# Fitting a nanobody to a bacterial cytochrome c

This site on a cytochrome c from Gammaproteobacteria poses a mixed chemical problem. Its loops and helices display broad tryptophan rings among histidines, arginines and a glutamate. A binder has to cover the greasy surfaces while leaving the neighboring polar groups with either a partner or access to water.

Target sequence: MGQPTASGGTRVVRLFSDPEMIARGARVYRENCARCHGERGEGAPNWRQRGPDGKWPPPPLNGTGHTWHHPLAALRMTIRKGTLAIGGSMPPWKDKLSDEDIDAVIAWFQSQWPDEVYQAWEGIEARARRRASGG

Starting nanobody: DVQLVESGGGLVQPGGSLRLSCVASGFTFSDYEIGWVRQAPGKGLEWVSEIFNSRIIHYADSVKGRFAISRDNAKNTLYLQMNRLKPEDTAVYYCARGELDYGRIEYAGQGTQVTVSS

Backbone model:
Amino acid sequence: MGQPTASGGTRVVRLFSDPEMIARGARVYRENCARCHGERGEGAPNWRQRGPDGKWPPPPLNGTGHTWHHPLAALRMTIRKGTLAIGGSMPPWKDKLSDEDIDAVIAWFQSQWPDEVYQAWEGIEARARRRASGG
Amino acid sequence: DVQLVESGGGLVQPGGSLRLSCVASGFTFSDYEIGWVRQAPGKGLEWVSEIFNSRIIHYADSVKGRFAISRDNAKNTLYLQMNRLKPEDTAVYYCARGELDYGRIEYAGQGTQVTVSS
């Protein structure tokens, strides 16, 4: 008896794993976000370059950009406030989407992330929580 | 204090190779994505590459297949292997932390000059 575990790892249980929440997020995303961020969160073409108006285009949300760098509190705040004040192209959503809708959208686009990207984000989120609680 | 110190630049002929290094201090290196931006003469900053770990690595289209980014967290050191260099790769290369693909630099070093010329 010495059979190793096949993958050496356990499937990560994600924070937002409720299928109904993810399905709600998919609907909210399709109706409000997809025309700018792409049907699958792939972002605008040439998203790494400022547009003619000097603003950054919508980045990917599918894990191929830098969205996973930001802890949950920052993701929520960015959607609520938008990015216009900091040189981005996203308008504020706080008056159009409920907090529950915002969390559902986050749930949906995080569900598109490869496991290694989500695992990196978990580390970032854990560090952010330690700072907030241990401060 | 956060410090990033680049080295390894120089003059090289087209088709040649260089390896850049960046030693980091003043933060927990392994917690951050880190990368390279460059500035060609008379141009703005251009993002080149970024790495979080061996499975999360990204490159600008202009360098894919020619440049390889890596890091050694035990040595707090970031690397950029640059192969098949072209004259358009001539620039000052900066090691940087931030949202580099958006041009948002939290910290950067003083840079190291790479010149690709006959």

All structures and outcomes here are computed rather than measured, and they may be mistaken. Residues are numbered sequentially along each chain, with no antibody scheme.

In the starting model, binder E33, F52 and I56 gather around target W68, while binder Y102 lies against target W47 and W56. Binder D31, R55 and D101 form salt bridges with target R127, E116 and R48, respectively. Each variant is made from, and compared with, the best design so far, called the working design.

## E33Y/D101T/Y102H

Is E33Y/D101T/Y102H predicted to harm or help the complex?

Result: To harm it greatly, so the starting design stays. There, binder E33 hydrogen-bonds to target H69, binder D101 pairs with target R48, and binder Y102 bonds to the backbone of target P57. The variant alters all three and cannot be placed reliably, leaving no single substitution to blame.

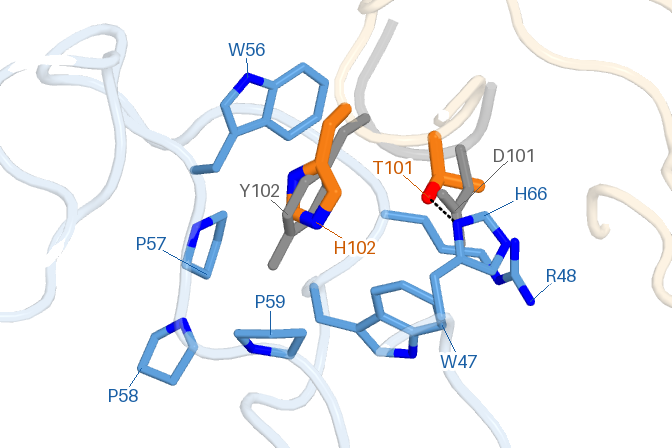
Y102H and D101T, with old side chains gray and new ones orange, beside target W47, R48, W56 and H66 in blue. These views use one predicted model apiece and draw its polar contacts as dashes; the text follows the consensus of the predictions, so the two can differ.

## I56Y/H58T/D101Y

Is the I56Y/H58T/D101Y variant expected to bind less well than the working design?

Result: Yes, far less well, and it is dropped. Binder I56 fits against target W68, E116 and V117, whereas binder H58 only grazes the surface. Bulky tyrosines at 56 and 101 might crowd the interface, but there is no dependable pose to check.

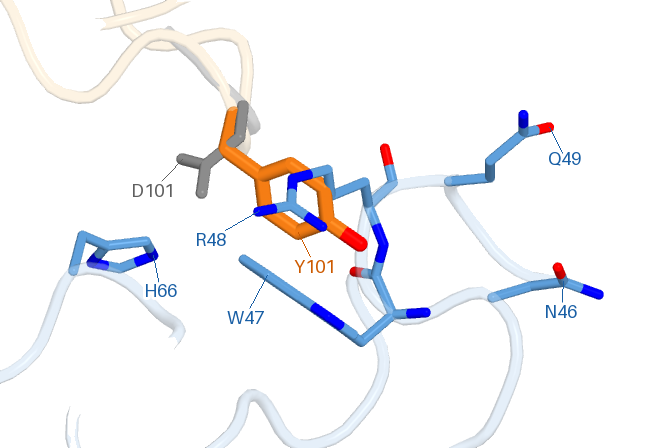
D101Y laid onto the earlier design's pose, near target W47, R48 and H66.

## F52Y/Y102R

Does F52Y/Y102R compromise predicted recognition of the target?

Result: No, recognition improves greatly, and this becomes the working design. Binder Y52 keeps the ring contact with target W68 and A120 and adds a hydrogen bond to target R127. Binder R102 still lies against target W47 and W56, trading contacts with target P57 and P59 for R48 and H66. Arginine's flat, positive end often sits well on tryptophan rings.

Elsewhere, binder R55 gains a hydrogen bond to target Q119, and binder E99 loses one to target H70. Either substitution, or both, could account for the gain.

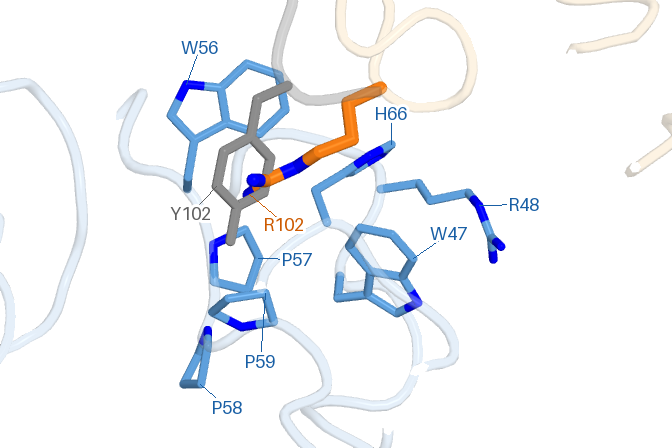
Y102R among target W47, R48, W56 and H66.

## D31A/R55H/E99R

Is the binder's predicted affinity improved by D31A/R55H/E99R?

Result: It appears not; it worsens sharply, and the variant is set aside. Alanine cannot keep binder D31's salt bridge to target R127, histidine shortens the reach toward target E116 and Q119, and E99R reverses a charge beside target H66. With no reliable pose, any of these could be responsible.

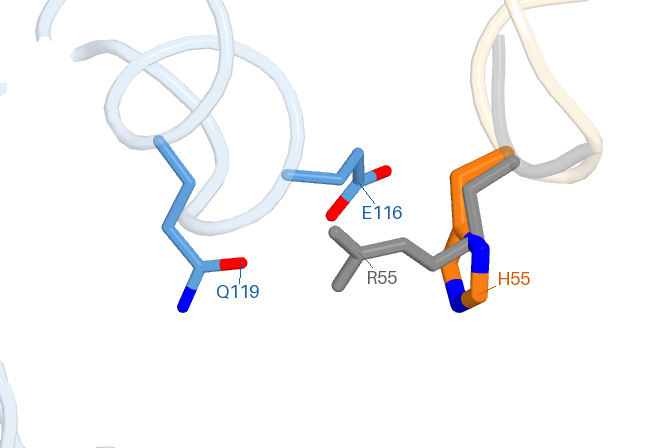
R55H laid onto the earlier design's pose, beside target E116 and Q119.

## E50L/Y52F/D101E

Is E50L/Y52F/D101E harmful or helpful to the modelled complex?

Result: Very harmful, so none of it is kept. Binder F52 retains its packing but loses the hydrogen bond to target R127. Binder E101 still touches target R48, yet no longer forms the salt bridge despite keeping its charge. Binder L50, like the glutamate before it, only brushes target H66. The loss of polar interactions may contribute, though the three effects cannot be separated.

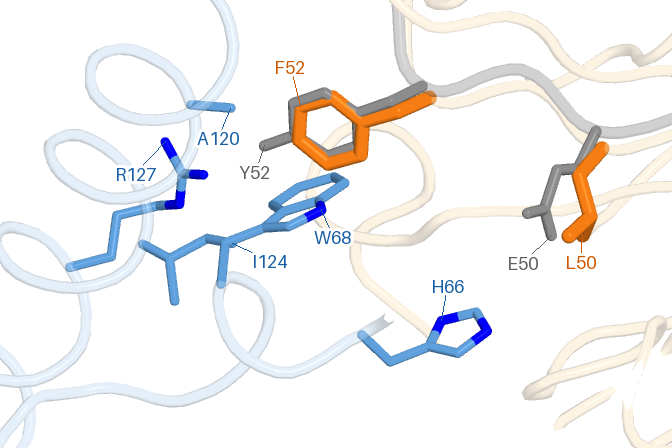
Y52F and E50L with target H66, W68, A120 and R127.

## I56V/D101T

Is the I56V/D101T variant predicted to bind less well than the working design?

Result: Yes, much less well, and it is discarded. Valine trims a side chain that rests on target W68 and E116. Threonine replaces an aspartate that pairs with target R48 and hydrogen-bonds to target H66. Both are plausible costs, but the variant's placement is too uncertain to show what survives.

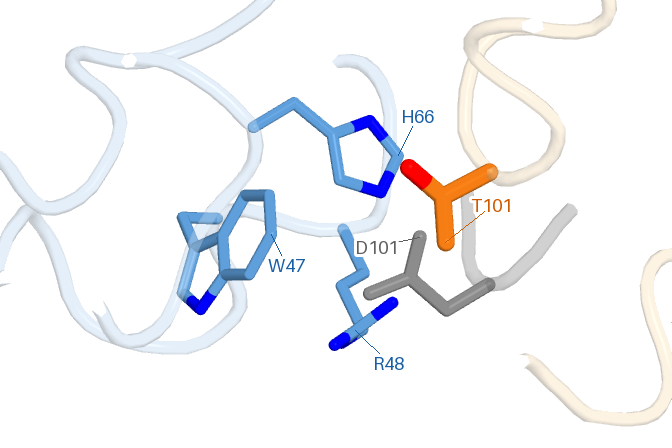
D101T near target W47, R48 and H66.

## G98S/D101L/R104S

Does G98S/D101L/R104S compromise recognition in the model?

Result: No, recognition improves, and all three substitutions are carried forward. Binder L101 gives up the aspartate's bonds and makes no lasting contact. Binder S98 lightly touches target H66 and H69, and binder S104 rests on target W56 as the arginine did.

Meanwhile, target R48 finds a new salt-bridge partner in binder E50 and lies against binder W47. This rearrangement may offset the losses, which include binder Y52's hydrogen bond to target R127. An acid at 101 is evidently dispensable in this setting.

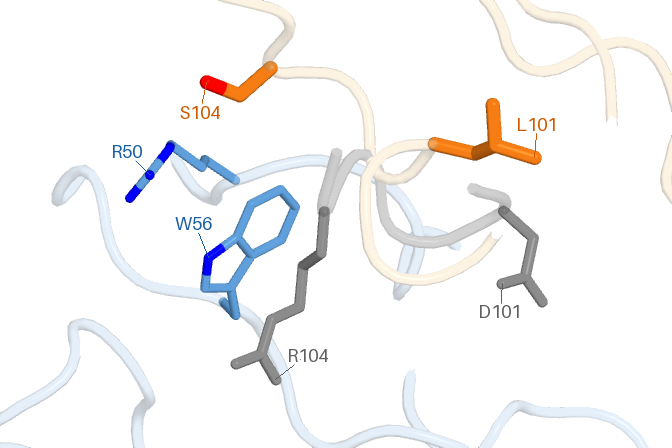
D101L and R104S near target R50 and W56, with the old binder laid onto the new pose.

## H58R

Is this binder improved by H58R?

Result: It appears so; predicted binding strengthens, and R58 joins the working design. Binder H58 has no consistent contact, whereas the arginine hydrogen-bonds to the backbone of target G63. The longer side chain probably brings a donor within reach of a carbonyl that histidine misses.

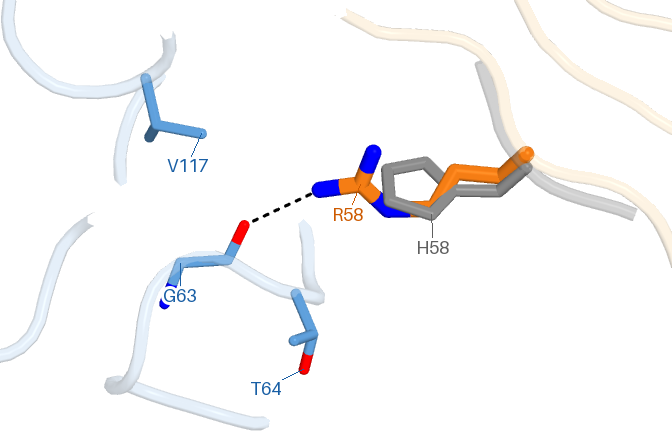
H58R beside target G63, T64 and V117.

## R55E/S98G

Is R55E/S98G expected to harm or help the complex?

Result: Neither; it is roughly neutral and is not adopted. Binder E55 still touches target E116 but loses the salt bridge to it and the hydrogen bond to target Q119. Position 98 remains marginal. Binder Y52 regains its bond to target R127, while binder E50 loses its bridge to target R48, so gains and losses may cancel.

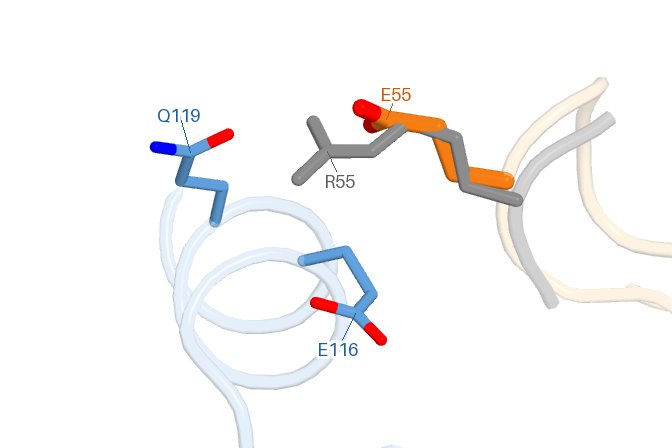
R55E beside target E116 and Q119.

## R55S

Does the R55S variant bind less well than the working design in the prediction?

Result: No, about as well, and R55 stays. Serine keeps contact with target E116 while giving up both of the arginine's polar bonds. Those bonds therefore seem worth little, perhaps because water satisfies the same groups nearly as well.

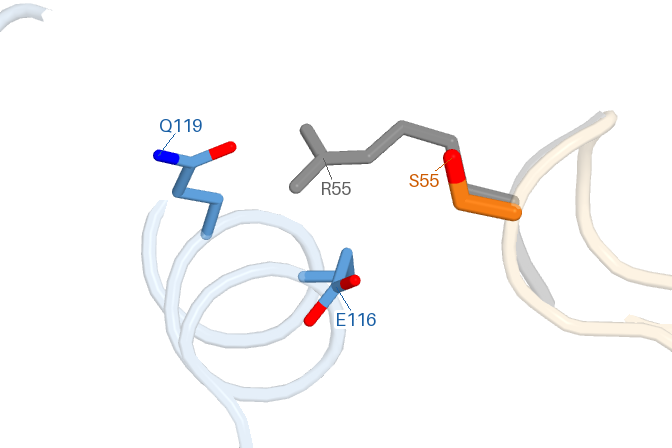
R55S beside target E116 and Q119.

## E33V

Does E33V compromise predicted recognition of the target?

Result: Yes, recognition suffers, so E33 is retained. Valine still lies against target W68 and H69, but its side chain cannot hydrogen-bond to the histidine. Because the substitution comes alone and both packing partners remain, that lost bond is the likely cost.

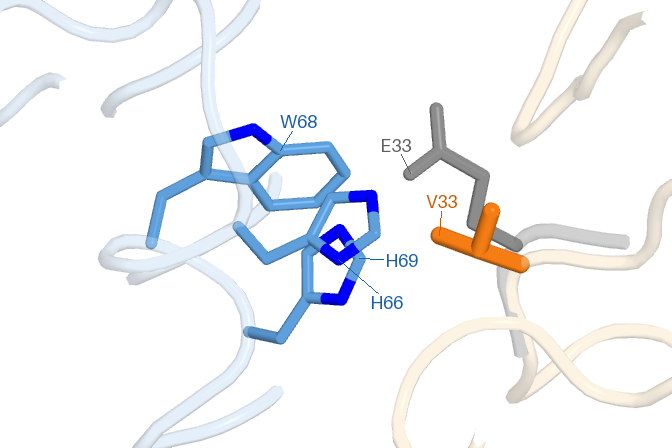
E33V with target H66, W68 and H69.

## Y52T/R55Q

Is this binder improved by Y52T/R55Q?

Result: It appears not; computed binding is far worse, and the working design stands. Threonine removes the ring that covers target W68 and A120, and glutamine removes the charge facing target E116. No trustworthy pose emerges. Since position 55 tolerates serine, suspicion falls mainly on Y52T.

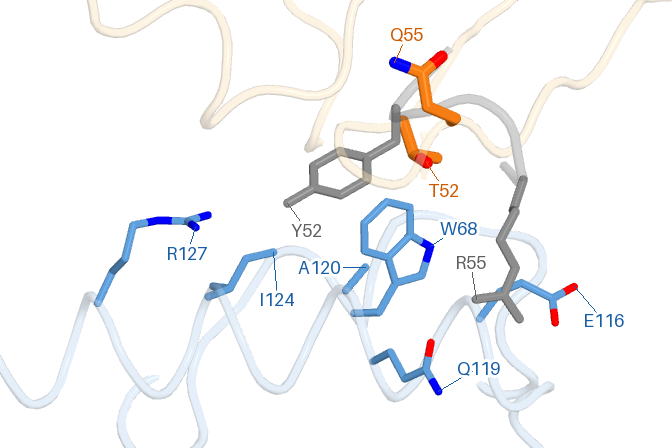
Y52T and R55Q laid onto the earlier design's pose, near target W68, E116, Q119 and A120.

## G103L

Is G103L harmful or helpful to the predicted complex?

Result: Neither; little changes, and the glycine stays. Binder G103 only skims target R48 and W56, while leucine settles against target R48 and Q49. The added contact brings no clear benefit, possibly because these flexible, polar partners offer a hydrophobic side chain little shelter.

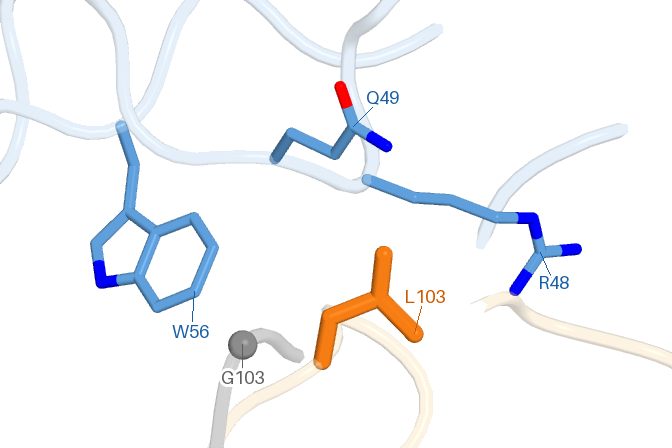
G103L near target R48, Q49 and W56.

## E33D/R55Q

Is the E33D/R55Q variant expected to bind less well than the working design?

Result: Yes, less well, and it is not kept. Binder D33 preserves the hydrogen bond to target H69 but loses contact with target W68. Binder Q55 sheds the same bonds that serine gave up harmlessly. The shorter acid is thus the likelier cause, suggesting that length matters at 33 as well as hydrogen bonding.

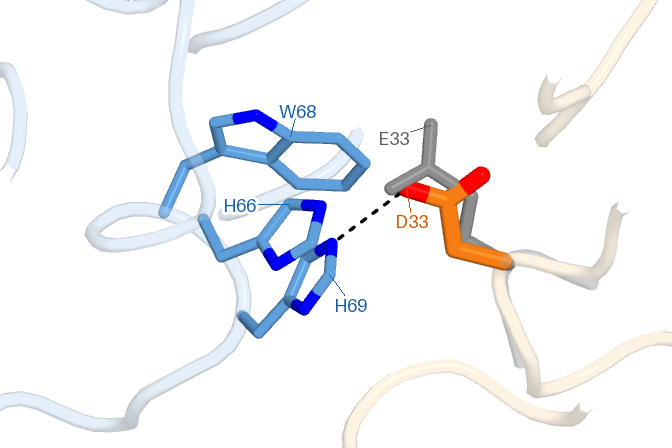
E33D with target H66, W68 and H69.

## Y52R

Does Y52R compromise recognition in the model?

Result: Yes, severely, so Y52 remains. The tyrosine rests on target W68 and A120, and the arginine variant finds no convincing pose. Although arginine can stack on tryptophan, this spot probably needs a rigid aromatic ring, and nearby target R127 may repel another positive charge.

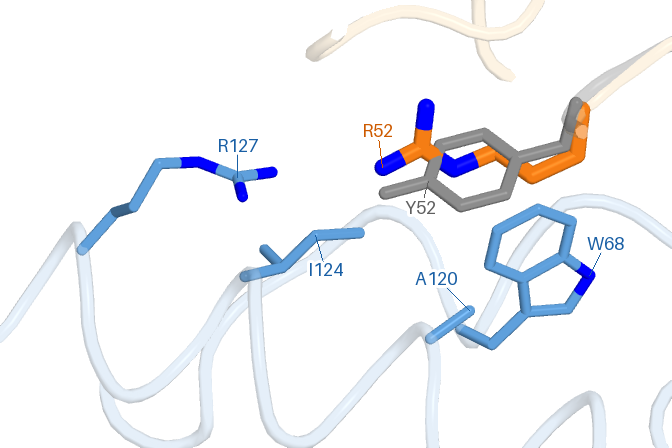
Y52R laid onto the earlier design's pose, among target W68, A120, I124 and R127.

## The final design and what the target wants

The best design overall carries F52Y/H58R/G98S/D101L/Y102R/R104S. It is predicted to bind far better than the start, with a confidently modelled interface.

Final sequence: DVQLVESGGGLVQPGGSLRLSCVASGFTFSDYEIGWVRQAPGKGLEWVSEIYNSRIIRYADSVKGRFAISRDNAKNTLYLQMNRLKPEDTAVYYCARSELLRGSIEYAGQGTQVTVSS

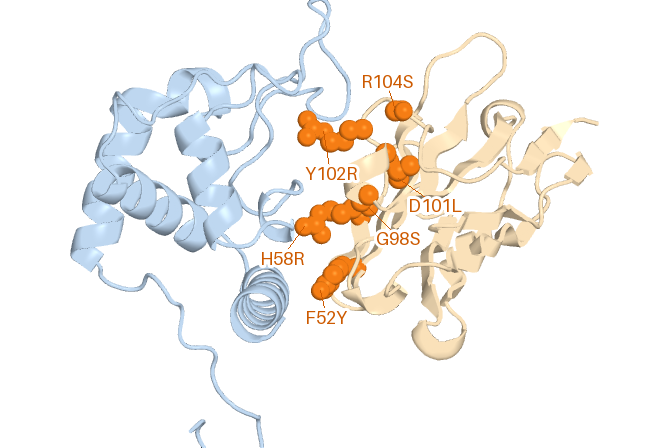
The whole final complex, with the target pale blue, the binder pale orange and side chains that differ from the start as orange spheres.

The predictions favor a close fit around target W68. That means an aromatic ring at binder 52, with tyrosine in the best design, and a glutamate at 33 that reaches both this tryptophan and target H69. Binder I56 completes the patch and binder D31 pairs with target R127, though neither is tested alone.

Along the target's loops, the predictions favor arginine at binder 58, reaching the backbone of target G63. Binder R102 against target W47 and W56, and an acid facing target R48, here binder E50, also accompany the gains, with evidence only from combined substitutions.

Binder position 55 appears forgiving, and leucine at 103 adds no predicted benefit. The clearest changes to avoid are removing the ring at 52 and shortening the glutamate at 33 or making it nonpolar.